Student: What is the starting design, and how does it sit?

The target, a rhodanese-like domain-containing protein from Pseudomonadota: MKRSITPSELAKRLETGGAPLILDVRRTEDAQADPSQVPGAEGRDPTEAEVWAAELPPDREVVIYCKHGRSISNTVLETLQARGVNACFIEGGLTAWNEAADDKPHVEKS

The starting nanobody: QVQLVESGGGLVQAGGSLRLSCAASGSPLSIYAVGWYRQAPGKQRELVAAIGSGWPNNYADSVKGRFTLSRDNAKNTVYLQMNSLKPEDTAVYYCNVKGRRDYWGQGTQVTVSS

Tutor: All structures and binding outcomes here are computed, not measured. Numbering is sequential along each chain, with no antibody scheme. The binder's CDR1 and framework L47 lie along the target loop from P35 to G40. In CDR2, S53 hydrogen-bonds to target Q37, E42 and G43, W55 to D24, and N58 to Q32. In CDR3, K98 rests against target S36, and R100 against A11 and W97.

Student: Does I31→Y, in CDR1, make a worse binder?

Tutor: Yes, it is predicted to bind worse. I31 shares a backbone hydrogen bond with target G40, but the mutant has no reliable placement. The ring may be too bulky here. The starting design remains the parent, the one each change is made on and compared with.

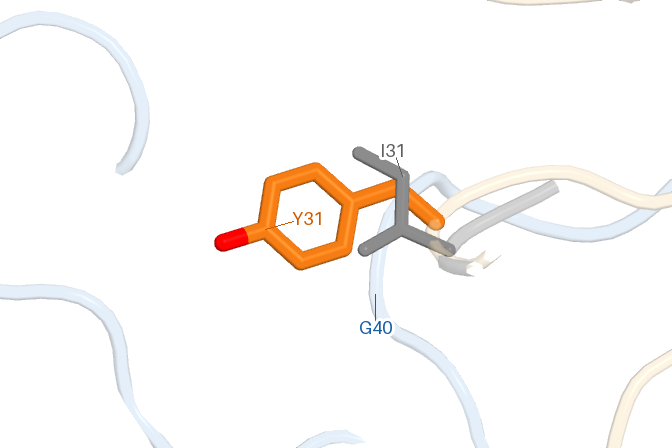
I31→Y beside target G40, with the old side chain gray, the new one orange and target residues blue. These views use one predicted model apiece and draw its polar contacts as dashes; the text goes by what most predictions agree on, which may be fewer bonds.

Student: After W55→R, in CDR2, does binding go down?

Tutor: Yes, predicted binding drops, so W55 stays. Its ring lies against target D24, R26, A31, G43 and R44, whereas the arginine mutant finds no convincing fit. Arginine could pair with D24, but it probably fills the site less well and brings positive charge near the target's arginines.

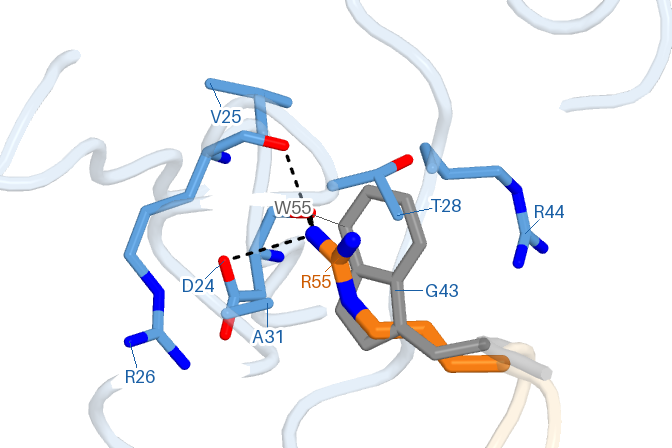
W55→R with target D24, R26, A31, G43 and R44.

Student: Would G52→M, also in CDR2, make the binder better?

Tutor: Probably, yes, and by a large predicted margin. Glycine only grazes target Q37, while methionine packs against A31 and P35, apparently filling an empty nonpolar space. Binder W55 also gains contact with target T28, though A33 loses Q37. This mutant becomes the parent.

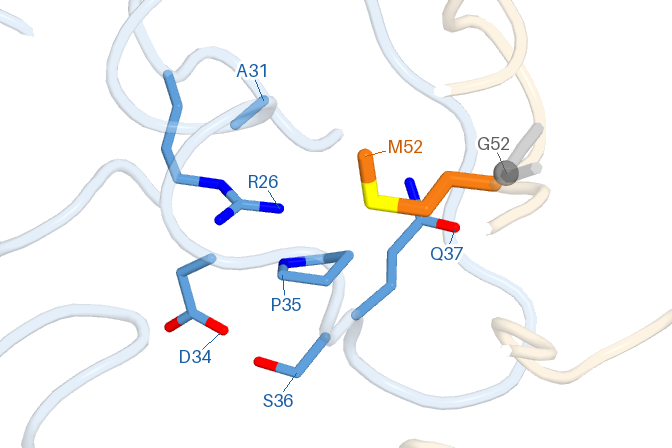
G52→M with target A31, P35 and Q37.

Student: Is the nearby G54→I positive, negative or null for affinity?

Tutor: Strongly negative in the prediction. Glycine just brushes target E42 and G43, and with isoleucine no dependable complex emerges. There may be no room for a branched side chain, or the loop may need glycine's flexibility. G54 stays.

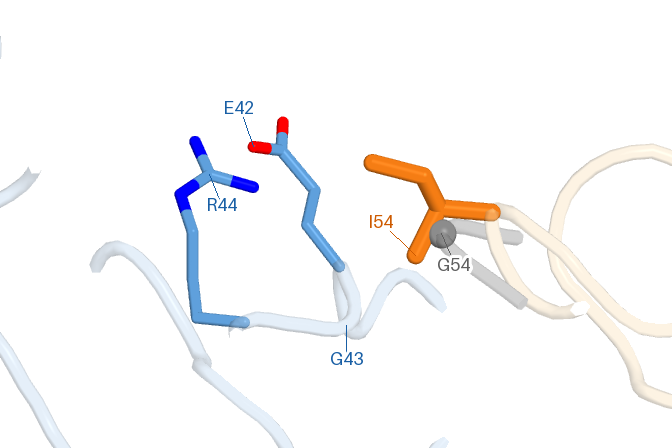
G54→I with target E42, G43 and R44.

Student: Is R100→K, in CDR3, likely to gain or lose affinity?

Tutor: It is predicted to lose affinity. Arginine lies against target W97, while lysine only skims A101 and D102. Positive charge alone seems insufficient, perhaps because arginine's flat guanidinium group suits an aromatic neighbour. The parent is unchanged.

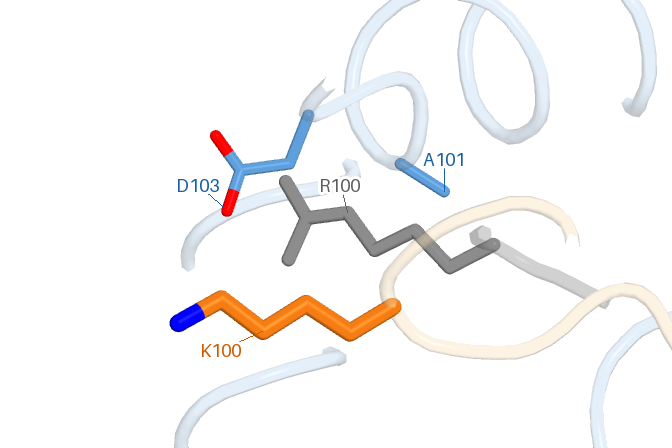
R100→K with target A101 and D103, the old binder overlaid on the new pose.

Student: Does R101→M, next door, give a worse binder than the parent?

Tutor: No, predicted binding is about the same. Arginine's contact with target V107 gives way to a faint touch on A101, suggesting that this position contributes little. R101 is retained.

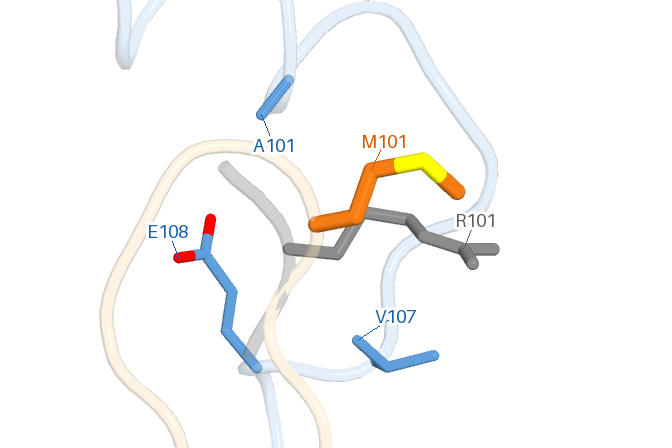
R101→M with target A101, V107 and E108.

Student: After G99→N, in CDR3, does binding fall?

Tutor: No, it is predicted to rise. Glycine hardly reaches target Q37 and W97, whereas asparagine packs against P39 and hydrogen-bonds to W97. Binder R100 gains hydrogen bonds to target W97 and N98, and A33 now meets P35. The small amide seems to bridge the two target segments and steady CDR3. This is the new parent.

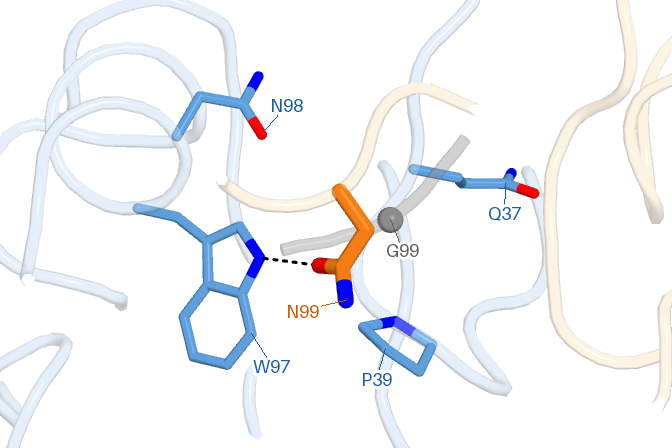
G99→N with target Q37, P39, W97 and N98.

Student: Would M52→Q improve it?

Tutor: Probably not; the prediction is worse. Glutamine keeps target P35 and hydrogen-bonds to the A31 backbone, but loses methionine's packing on A31 and Q37. Binder K98 picks up target N98, yet A33 loses P35, and W55 loses T28 and its bond to D24. A new hydrogen bond apparently cannot repay the lost nonpolar fit, so M52 stays.

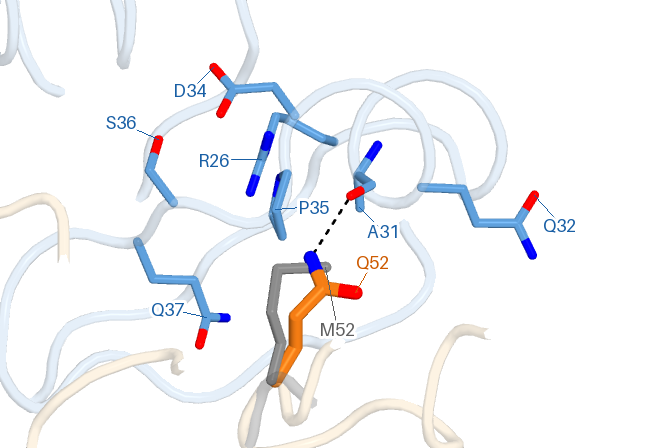
M52→Q with target A31, P35 and Q37.

Student: How would you rate R100→S for affinity?

Tutor: Very negative, as modelled. In this parent, R100 packs against target W97 and A100, hydrogen-bonds to their backbones, and bonds to N98 through its own. Serine, probably too short, scarcely touches the target. Binder N99 also loses its bond to W97, and I31 and A33 lose contact with target P39 and P35. The change is dropped.

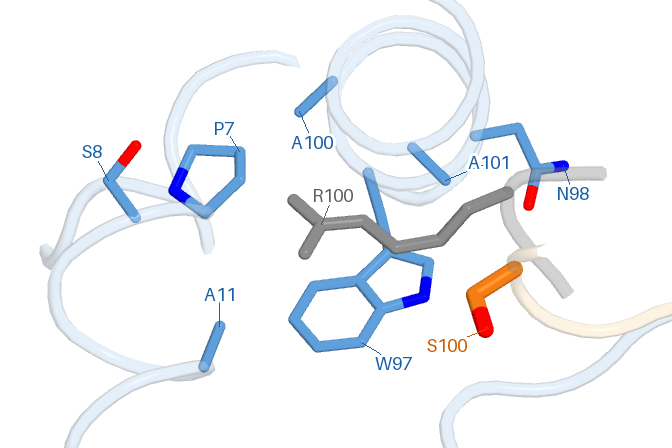
R100→S with target W97, N98 and A100.

Student: Should W55→S gain or lose affinity?

Tutor: The expectation is a loss. Tryptophan bonds to target D24 and covers T28, A31 and G43, while serine merely grazes Q37 and G43. Binder A33 also loses P35. A small polar group presumably leaves the site unfilled, and W55 remains.

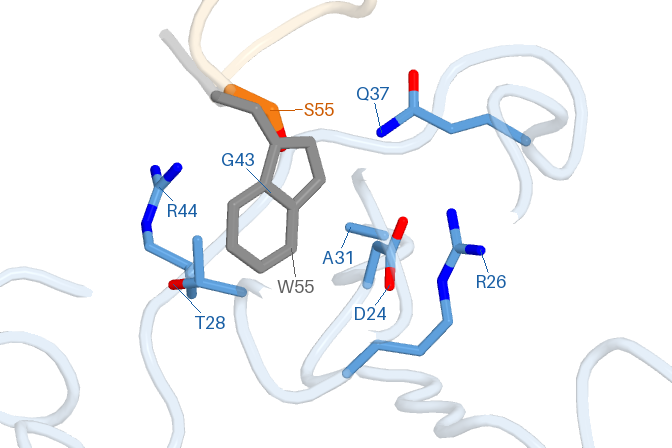
W55→S with target D24, T28, A31, Q37 and G43.

Student: Is the R100→L mutant a worse binder?

Tutor: Yes, according to the prediction. Leucine makes no lasting contact where arginine held target W97 and A100. Binder N99 lets go of P39 and W97, and A33 of P35. Losing arginine seems to loosen its neighbours too, so it stays.

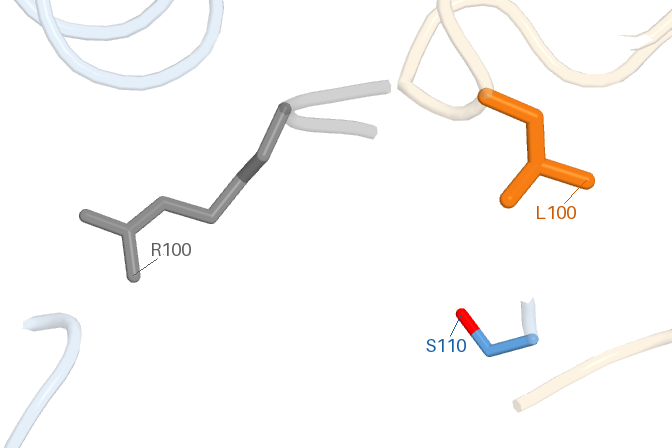
R100→L with target S110, the old binder overlaid on the new pose.

Student: Does binding go down after W55→Y?

Tutor: No, computed binding goes up. Tyrosine keeps the packing on target D24, T28, A31 and G43 and the hydrogen bond to D24, and adds bonds to the backbones of D24 and R26. Its ring probably fills the site while placing a hydroxyl within reach of those partners. This mutant becomes the parent.

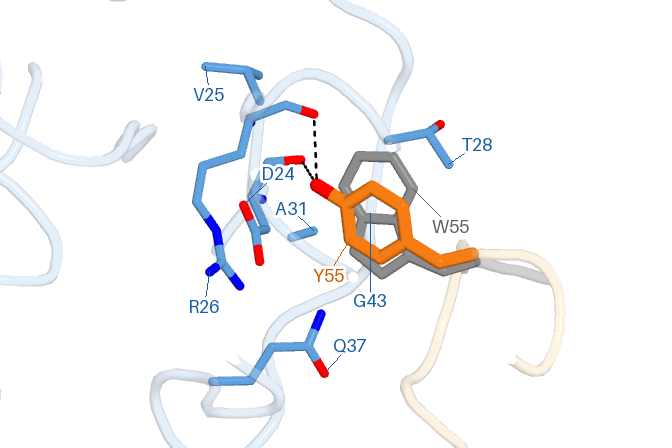
W55→Y with target D24, R26, T28, A31 and G43.

Student: Would R100→M help?

Tutor: Probably not; it is modelled as worse. Methionine packs against target A11, W97 and A100, but arginine's hydrogen bonds with W97 and N98 disappear. Binder I31 and A33 gain some packing, while K98 loses its backbone bond to target S36. Length and packing apparently cannot replace the polar tip. R100 is kept.

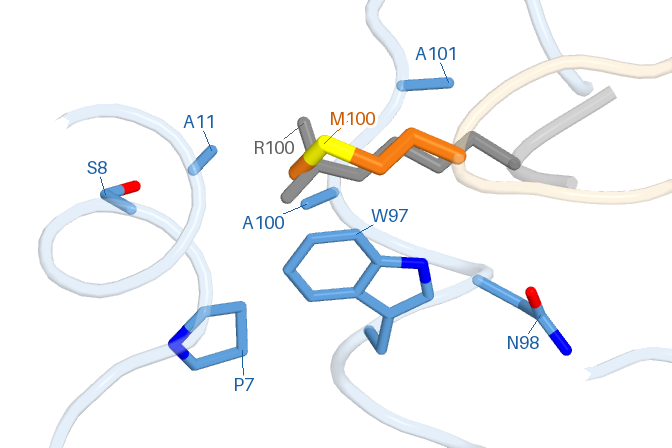
R100→M with target A11, W97, N98 and A100.

Student: Is I31→V positive, negative or null?

Tutor: Null, by prediction. Valine keeps the contact with target P39 and the backbone bond to G40, and adds packing on G40. That backbone bond needs no particular side chain, which may explain the tolerance. The parent keeps I31.

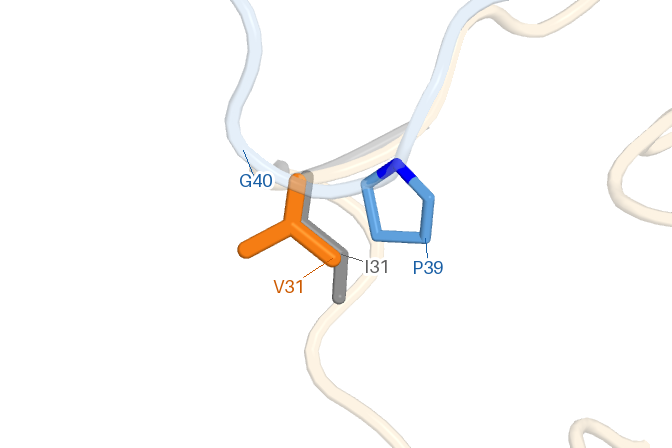
I31→V with target P39 and G40.

Student: Is Y32→F, in CDR1, likely to gain or lose affinity?

Tutor: Likely neither; predicted affinity holds. Both rings rest on target P39, and binder I31 gains contact with G40. The hydroxyl appears dispensable, but the change is not adopted.

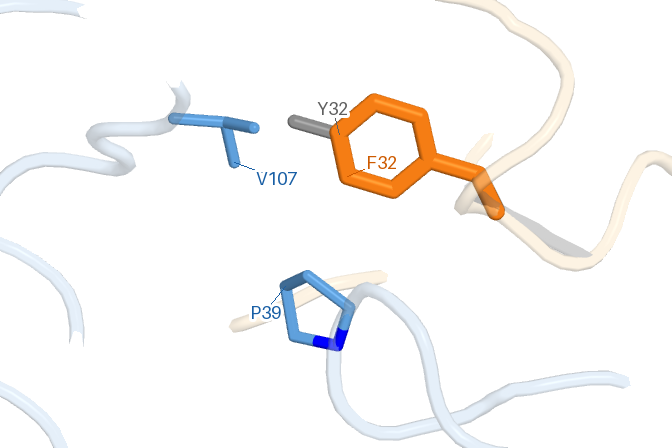
Y32→F with target P39 and V107.

Student: Does I31→M make a worse binder?

Tutor: No, it is expected to bind about the same. Like valine, methionine preserves the P39 contact and G40 backbone bond on the target, and adds packing on G40. The position seems to accept various non-aromatic hydrophobic residues, and I31 stays.

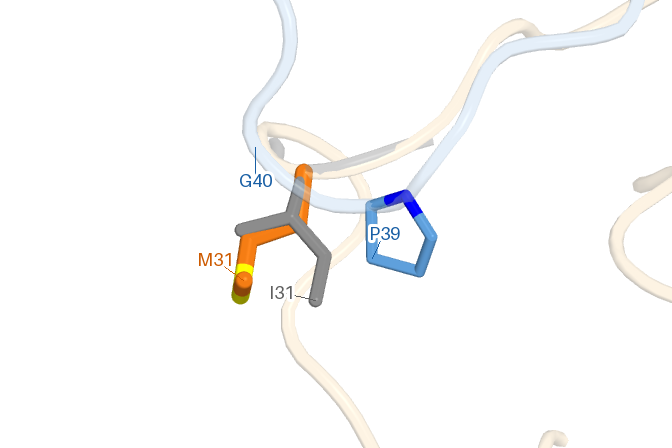
I31→M with target P39 and G40.

Student: Which design comes out best overall?

Tutor: The one carrying G52→M, G99→N and W55→Y. It is predicted to bind far better than the start, with a confidently modelled interface.

Its sequence: QVQLVESGGGLVQAGGSLRLSCAASGSPLSIYAVGWYRQAPGKQRELVAAIMSGYPNNYADSVKGRFTLSRDNAKNTVYLQMNSLKPEDTAVYYCNVKNRRDYWGQGTQVTVSS

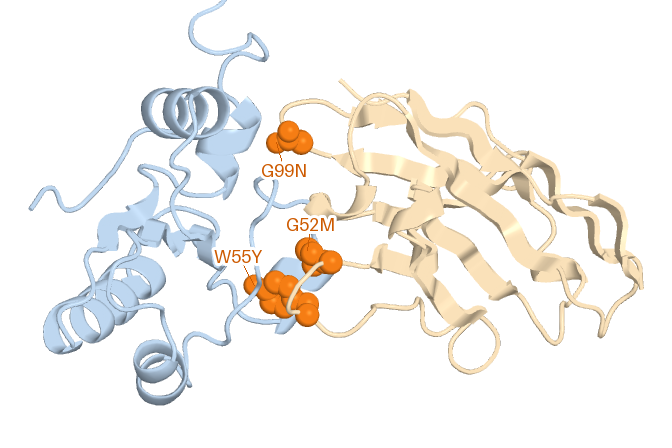
The final complex, with the target pale blue, the binder pale orange and the side chains that differ from the start as orange spheres.

Student: So what does this target want from a binder?

Tutor: In CDR2, the predictions favor nonpolar methionine at 52 against target A31 and P35, glycine at 54, and an aromatic hydrogen-bond donor at 55, preferably tyrosine, facing D24 and R26. In CDR3, they favor asparagine at 99 between target P39 and W97, and arginine at 100 to both pack and hydrogen-bond at W97. CDR1 contributes a backbone bond to target G40 and a ring on P39, with some freedom at binder positions 31 and 32, as at 101 in CDR3. The predictions argue against tyrosine at 31, glutamine at 52, isoleucine at 54, arginine or serine at 55, and every replacement tried for R100.